# Reshaping a minibinder against a Kangiella CheW domain protein

The target was a CheW domain protein from Kangiella: MTETVKDVYSFLVPMLDDSLLLPNTVIAEIVPFMNVSLDDDIENNDHWKVGTVIWRNQTIPVVAIERLQGKKDLGDIKRSRIAICYTLNGNEEVPFVALMVRGIPRLVPVDEENSEFIADEIQGQDDGVKAWVKVDGKKALIPDLDFIETKLASA

The starting design was an 89-residue minibinder: MSEKERVKRKLEEYFRERGRFYREIAEKFGLKVLAEYAEAAARKFAPILREYIERANSKEELLELVREEFKDQPELLKEYEEVVGELYE

Structure prediction before any mutation:
Amino acid sequence: MTETVKDVYSFLVPMLDDSLLLPNTVIAEIVPFMNVSLDDDIENNDHWKVGTVIWRNQTIPVVAIERLQGKKDLGDIKRSRIAICYTLNGNEEVPFVALMVRGIPRLVPVDEENSEFIADEIQGQDDGVKAWVKVDGKKALIPDLDFIETKLASA
Amino acid sequence: MSEKERVKRKLEEYFRERGRFYREIAEKFGLKVLAEYAEAAARKFAPILREYIERANSKEELLELVREEFKDQPELLKEYEEVVGELYE
Repeated sequence: MTETVKDVYSFLVPMLDDSLLLPNTVIAEIVPFMNVSLDDDIENNDHWKVGTVIWRNQTIPVVAIERLQGKKDLGDIKRSRIAICYTLNGNEEVPFVALMVRGIPRLVPVDEENSEFIADEIQGQDDGVKAWVKVDGKKALIPDLDFIETKLASA
Repeated sequence: MSEKERVKRKLEEYFRERGRFYREIAEKFGLKVLAEYAEAAARKFAPILREYIERANSKEELLELVREEFKDQPELLKEYEEVVGELYE
């Protein structure tokens, strides 16, 4: 007997200004800021790929979505956390991406009653955001994983 | 039908129903992007479970494979342990 699925369980994870929202099955793990090698001169440039992290014997690029949005200040990077995400297109060159996040994830069941699309906040395609939503009254972004994967594969 | 064949059939039914659900939600405003991402993730994991069912000779063996696969992803582990239980009901 199959129970009817009524929502998408998702992690709601703090970022500097907003929250990040992704289905729980897309996030492999959220880890402390450990085993991260920051790229040189990161405080003096505007690069969105801020370094690499070693996770399960793999080297995974670390992306700051805030930098894709045009924000320069990354705050205290060493107090961040790293959300290891699967890429979704079967690209063996980029099997994972790591997103810099700023807090402890909350698992929320997202459905049509507790979420809404924020049309006034839609950004251009080059800002790493697929959609802005409100979930339980909190503003969150859904990252554009395909855009990020494509930028990493072409770099 | 053997137990293994029944379990395989129930696994295909499980992913078919979830895929239908995600496609239905993807056609509605508000959740489309999340549902599309969740469906893509399901397509990634279905072949893994399919292979493990072929290798396993019991429910317990399948659980051992699932636990090792998802040991570092506790929410996925919880989900697929529940799926294995349902497959053998």

The binder's second helix lay across a largely hydrophobic target patch that included Leu21, Leu22, Pro23, Leu88 and Ile142, and continued toward Thr25 and Tyr86. The loop before that helix met the target's Val110 to Glu112, while a later loop reached its Ala28 and Arg56. Every structure and change in affinity described here was computed by a predictive model, not measured.

Candidate 1. Leu34Ile altered a second-helix residue that rested on target Leu21, Leu22, Pro23, Val110 and Ile142. Predicted affinity was higher, and this became the current lead. Isoleucine traded target Val110 for Val8, and binder Glu75 picked up target Asn24. The different branching may have fitted the patch better in this background.

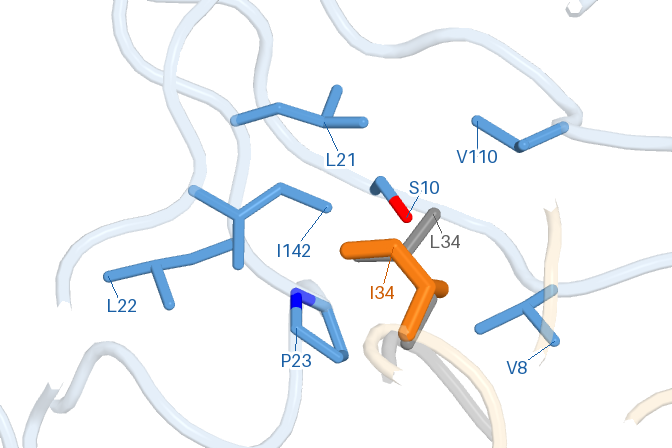
Leu34Ile, with the old side chain in gray, the new one in orange, and target residues including Val8, Pro23 and Ile142 in blue. Here and below, any dashes link polar atoms that lie close in one sampled model; some don't hold up in repeat predictions, and the text doesn't count them.

Candidate 2. Ala40Gly and Lys44Arg changed second-helix residues touching target Leu88 and Tyr86, respectively, while Asp72Gly replaced a loop residue salt-bridged to target Arg56. Predicted affinity came out far higher, and all three were carried forward. Arg44 hydrogen-bonded to the target backbone at Thr87 and Pro95, and both glycines only grazed the surface. Binder Glu69 gained hydrogen bonds to target Arg56 and Tyr86. Arginine's several donors plausibly helped, although this comparison could not divide the credit.

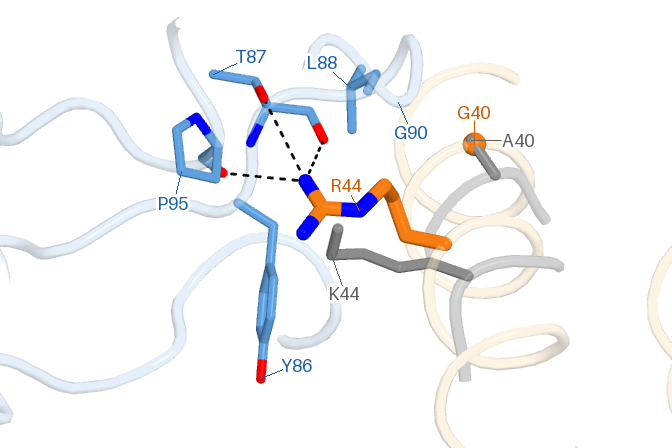
Lys44Arg and Ala40Gly beside target Tyr86, Thr87, Leu88 and Pro95.

Candidate 3. Ile34Leu was combined with Phe45His and Gln73Asn. Ile34 had been touching target Leu21 and Ile142, and Phe45, further along the helix, target Thr25 and Tyr86. Gln73, in the later loop, hydrogen-bonded to the target backbone at Asn24 and Ile27. With higher predicted affinity, the trio became the current lead. In a shifted pose, Leu34 added target Val8, Pro23 and Val110, while Asn73 kept glutamine's hydrogen bonds. His45 preserved the ring packing and bonded to the target's Thr25 backbone, a possible source of the gain. Leucine's own share was unclear.

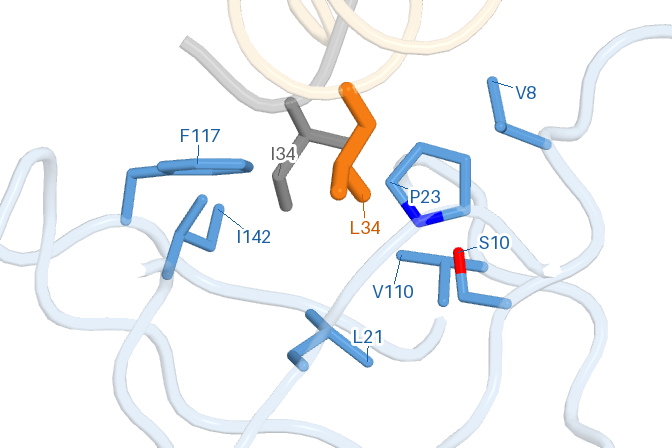
Ile34Leu among target Val8, Leu21, Pro23, Val110 and Ile142.

Candidate 4. Ala41Ser, Arg44Phe and Glu75Asp came together. Ala41 sat against target Thr25 and Val26, Arg44 bonded to target Thr87 and Pro95, and Glu75, in the fourth helix, touched target Leu107. Predicted affinity was lower, so the current lead stayed. Ser41 hydrogen-bonded to target Thr25 and Asp75 kept its neighbor, but Phe44 offered only packing. Losing arginine's hydrogen bonds was a likely cost.

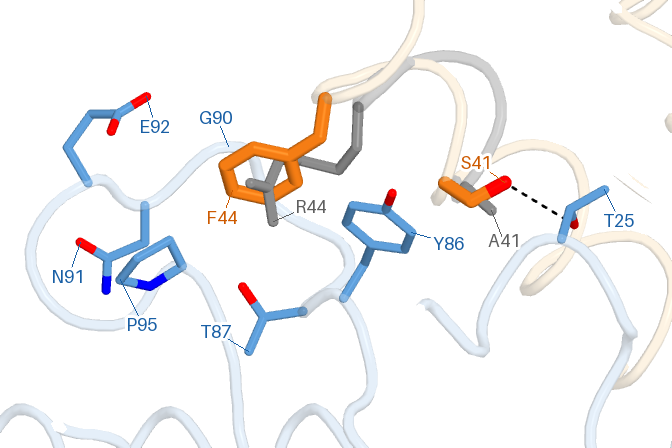
Arg44Phe and Ala41Ser with target Thr25, Tyr86, Thr87 and Pro95.

Candidate 5. Ala41Gln enlarged the residue facing target Thr25 and Val26, while Glu75Arg and Leu76Arg changed fourth-helix contacts with target Leu107 and Thr25. The combination gave lower predicted affinity and was dropped. Gln41 hydrogen-bonded to the target's Tyr86 backbone and Arg76 to its Asn24, but binder Val33 and Tyr37 lost target Ile142 and Leu22, respectively. The new polar contacts may have come at the expense of hydrophobic packing.

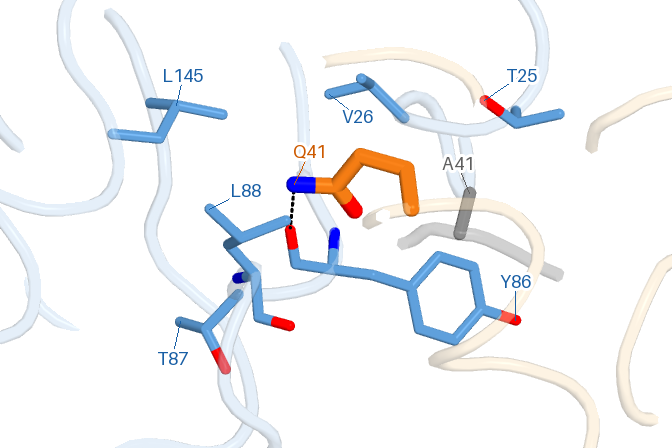
Ala41Gln near target Thr25, Val26, Tyr86 and Leu88.

Candidate 6. Phe29Asn and Leu31Arg changed loop residues, the first touching target Lys6 and the second Val110 and Asp111. Alongside them, Tyr37Trp replaced a ring that lay in the hydrophobic patch and hydrogen-bonded to the target backbone at Pro143 and Leu145. Predicted affinity fell below that of the current lead. Arg31 formed a salt bridge with target Asp7, but Trp37 made neither backbone bond. Tyrosine's hydroxyl probably supplied something the larger ring could not.

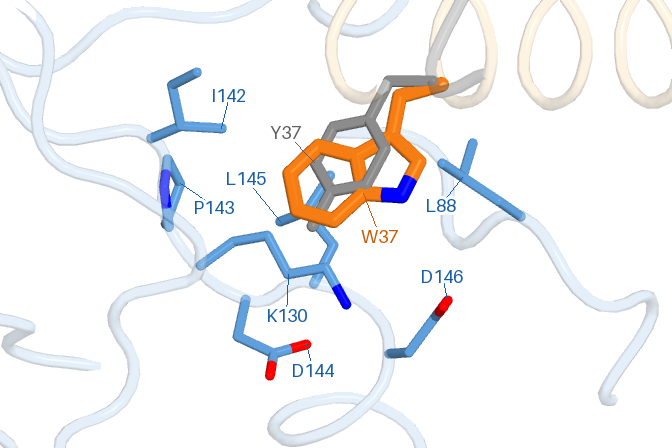
Tyr37Trp beside target Leu88, Lys130, Pro143 and Leu145.

Candidate 7. Gly72Asp, made alone, put the original aspartate where glycine skimmed target Ala28, Glu29, Ile30 and Arg56. Predicted affinity was lower, and glycine was retained. Asp72 recovered the salt bridge to target Arg56 but also sat close to the negatively charged Glu29. Repulsion, or the loss of glycine's backbone freedom, may have outweighed the bridge.

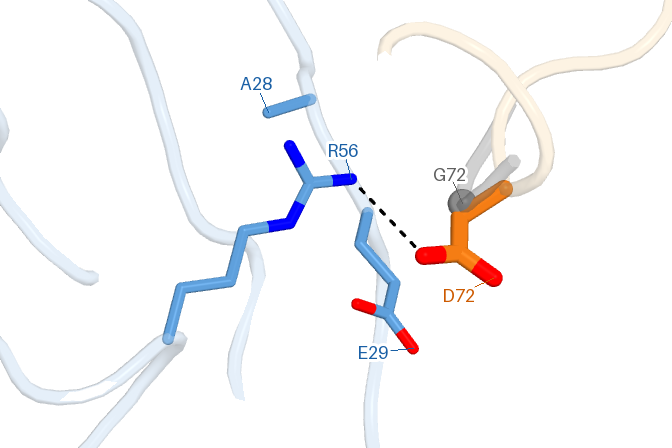
Gly72Asp with target Ala28, Glu29 and Arg56.

Candidate 8. His45Gly removed the ring that lay against target Thr25 and Tyr86 and bonded to the Thr25 backbone. This single substitution left predicted affinity far lower. Gly45 made no consistent contact with the target, suggesting that histidine's interactions mattered greatly, though glycine may also have loosened the helix.

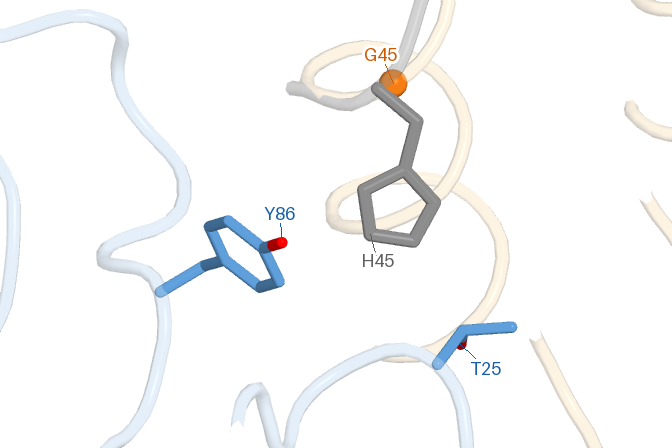
His45Gly next to target Thr25 and Tyr86.

Candidate 9. Arg44Phe, Glu75Val and Leu76Ala replaced the residue bonded to target Thr87 and Pro95 and those touching target Leu107 and Thr25. Far lower predicted affinity followed. Phe44 again packed without hydrogen bonds, Val75 touched target Asn24 and Leu107, and Ala76 no longer reached Thr25. Shortening Leu76 may have compounded the loss of arginine.

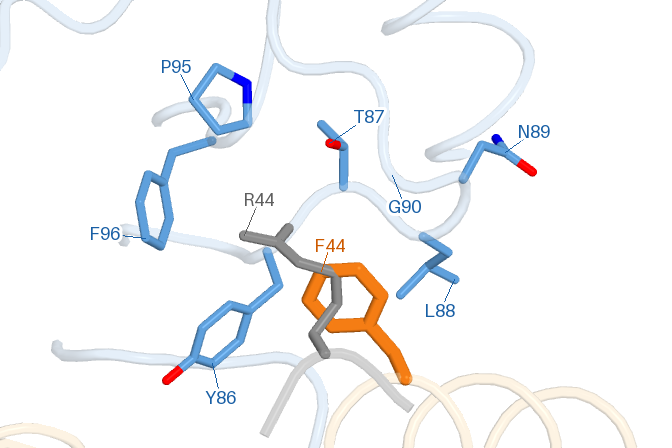
Arg44Phe against target Tyr86, Thr87, Leu88 and Pro95.

Candidate 10. His45Tyr and Asn73Phe changed the residues bonded to the target backbone at Asn24, Thr25 and Ile27, while Glu75Val changed the contact with target Leu107. Predicted affinity was far lower. The binder could not be placed reliably, so no new contacts could explain the result. Bulkier rings may have been unable to take over those closely fitted polar roles.

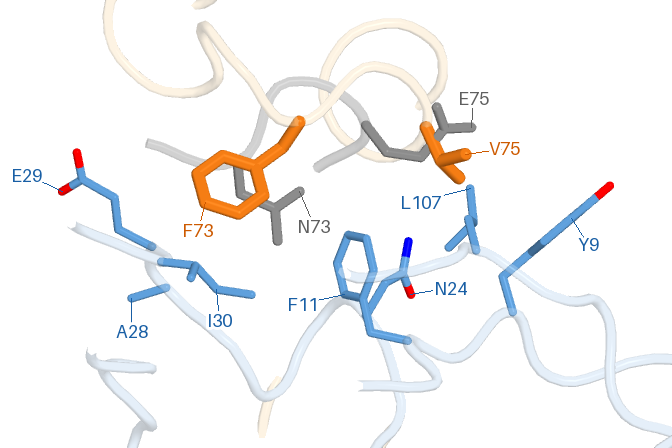
Asn73Phe and Glu75Val with target Phe11, Asn24, Ala28 and Leu107.

Candidate 11. Phe21Leu in the first helix accompanied Phe29Leu and Gly40Val. Phe29 rested on target Lys6, while Phe21 and Gly40 only brushed target Asp7 and Leu88. Predicted affinity was essentially unchanged, and the current lead stood. The pose moved, with Leu29 meeting target Val110 to Glu112 and Phe117, and Val40 meeting target Thr25, Val26 and Leu88. Binder Ile25 and Leu31 lost contacts, perhaps cancelling these gains.

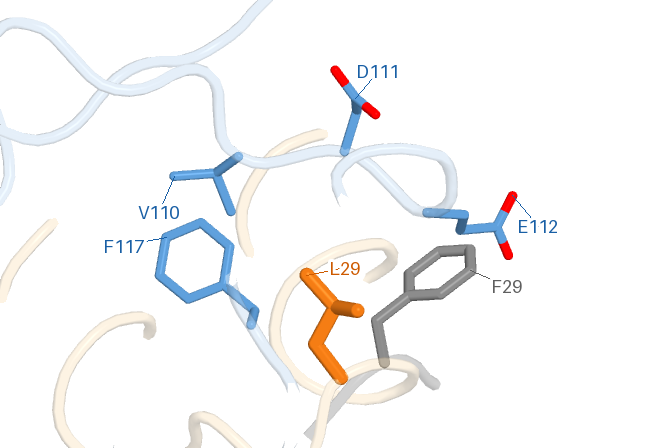
Phe29Leu near target Val110, Asp111, Glu112 and Phe117, with the old binder laid onto the new pose.

Candidate 12. Gly30Asp and Leu31Ala were paired with Glu69Lys in the third helix. Gly30 grazed target Phe117, Leu31 covered target Val110 and Asp111, and Glu69 bonded through its backbone to target Arg56. Predicted affinity ended up far lower. Lys69 kept that bond, but Asp30 and Ala31 scarcely reached target Phe117. Binder Arg44 also left target Pro95 for Asn91 and Glu92. Lost leucine packing was one plausible cause, and the rearranged arginine another.

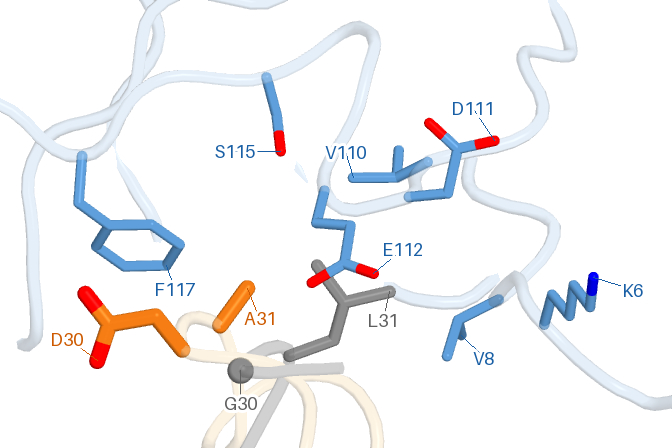
Leu31Ala and Gly30Asp near target Val110, Asp111 and Phe117.

Candidate 13. Ala35Met, Glu69Arg and Gly72Arg introduced long side chains. Ala35 had lightly touched target Val8, Glu69 had its backbone bond to target Arg56, and Gly72 lay near target Glu29. The result was far lower predicted affinity. Met35 contacted target Val8 and Arg72 salt-bridged to Glu29, but Arg69 lost the backbone bond and binder Arg44 lost its bond to target Pro95. Since neither charge had improved on Gly72, small size may have mattered more there, although the other substitutions clouded this comparison.

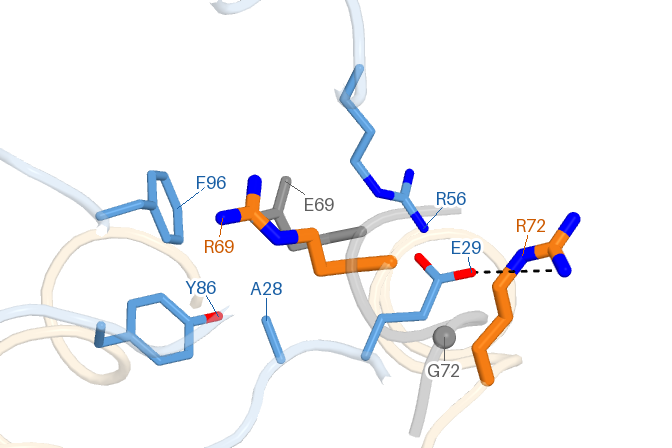
Glu69Arg and Gly72Arg with target Glu29, Arg56 and Tyr86.

Candidate 14. Leu34Lys placed a charged residue at the hydrophobic patch, while Ala38Leu and Leu76Phe enlarged residues touching target Pro23 and Thr25. Predicted affinity stayed about level, and none was kept. Lys34 still lay against target Pro23, Val110 and Ile142 and bonded to the Val110 backbone. Leu38 added target Val8, and Phe76 added target Asn24. Lysine's long hydrocarbon stem may have stood in for leucine, or the larger residues may have compensated.

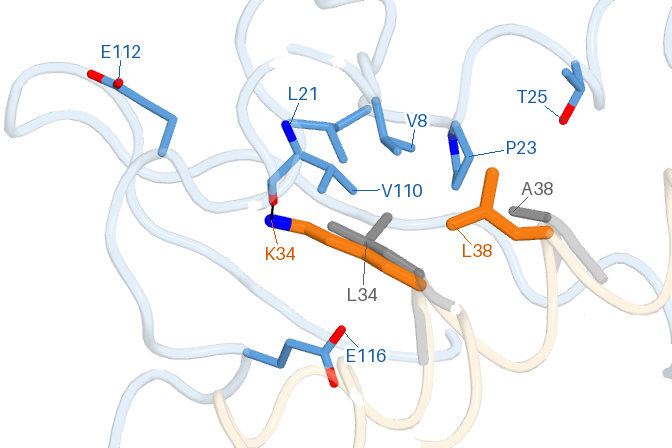
Leu34Lys and Ala38Leu among target Val8, Leu21, Pro23 and Val110.

Candidate 15. Leu34Asp, Arg43Ser and Asn73Lys changed the leucine in the patch, an arginine that grazed target Leu88, and the asparagine bonded to target Asn24 and Ile27. Predicted affinity was far lower, and no dependable pose emerged from which to read contacts. Burying a short, charged aspartate among hydrophobic residues and losing asparagine's amide were both plausible causes.

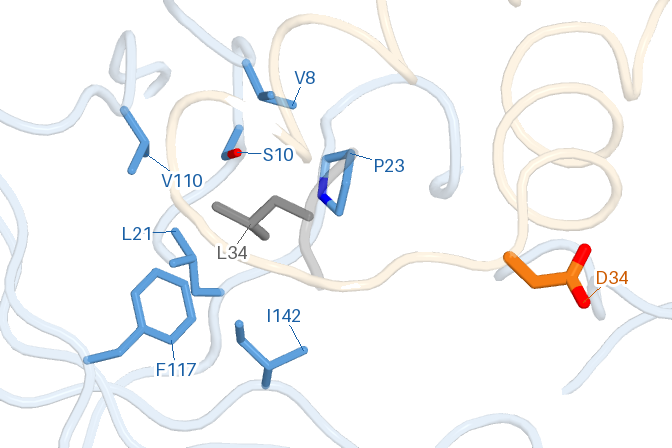
Leu34Asp laid onto the earlier design's pose, near target Val8, Leu21, Pro23 and Ile142.

The best design was candidate 3, with far higher predicted affinity than the start. It carried Ala40Gly, Lys44Arg, Phe45His, Asp72Gly and Gln73Asn, with position 34 back at leucine.

Its sequence was: MSEKERVKRKLEEYFRERGRFYREIAEKFGLKVLAEYAEGAARRHAPILREYIERANSKEELLELVREEFKGNPELLKEYEEVVGELYE

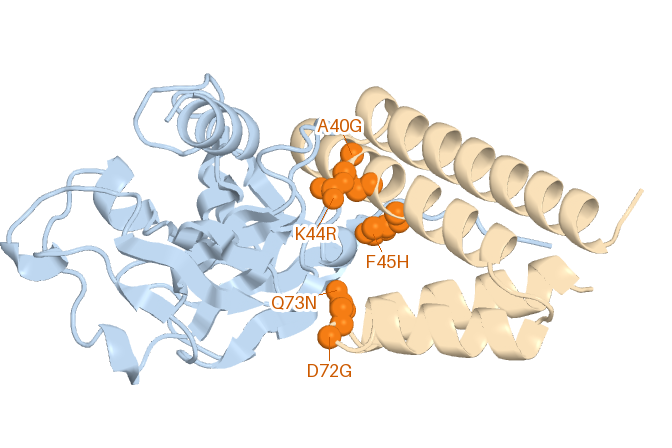
The final complex, with the target in pale blue, the binder in pale orange, and side chains that differ from the start as orange spheres.

For this target, the predictions favored a helix that covered the hydrophobic patch and hydrogen-bonded to the exposed backbone around it. On the binder, that meant leucine or isoleucine at 34, supported by Leu31 and Val33, with Tyr37, Arg44, His45 and the loop's Asn73 reaching the target backbone. A small Ala41 and a sizeable hydrophobic residue at 76 suited the surface around target Thr25. Single substitutions directly supported His45 and Gly72, while most other preferences were inferred from combinations.

The predictions disfavored stripping the ring from position 45 and placing aspartate at 72. They also disfavored combinations that put aspartate at 34, trimmed Leu31 or Leu76 to alanine, or exchanged backbone-bonding side chains for bulky aromatics. New salt bridges repeatedly accompanied lower predicted affinity, so preserving the existing packing and backbone hydrogen bonds appeared to matter more than pairing charges.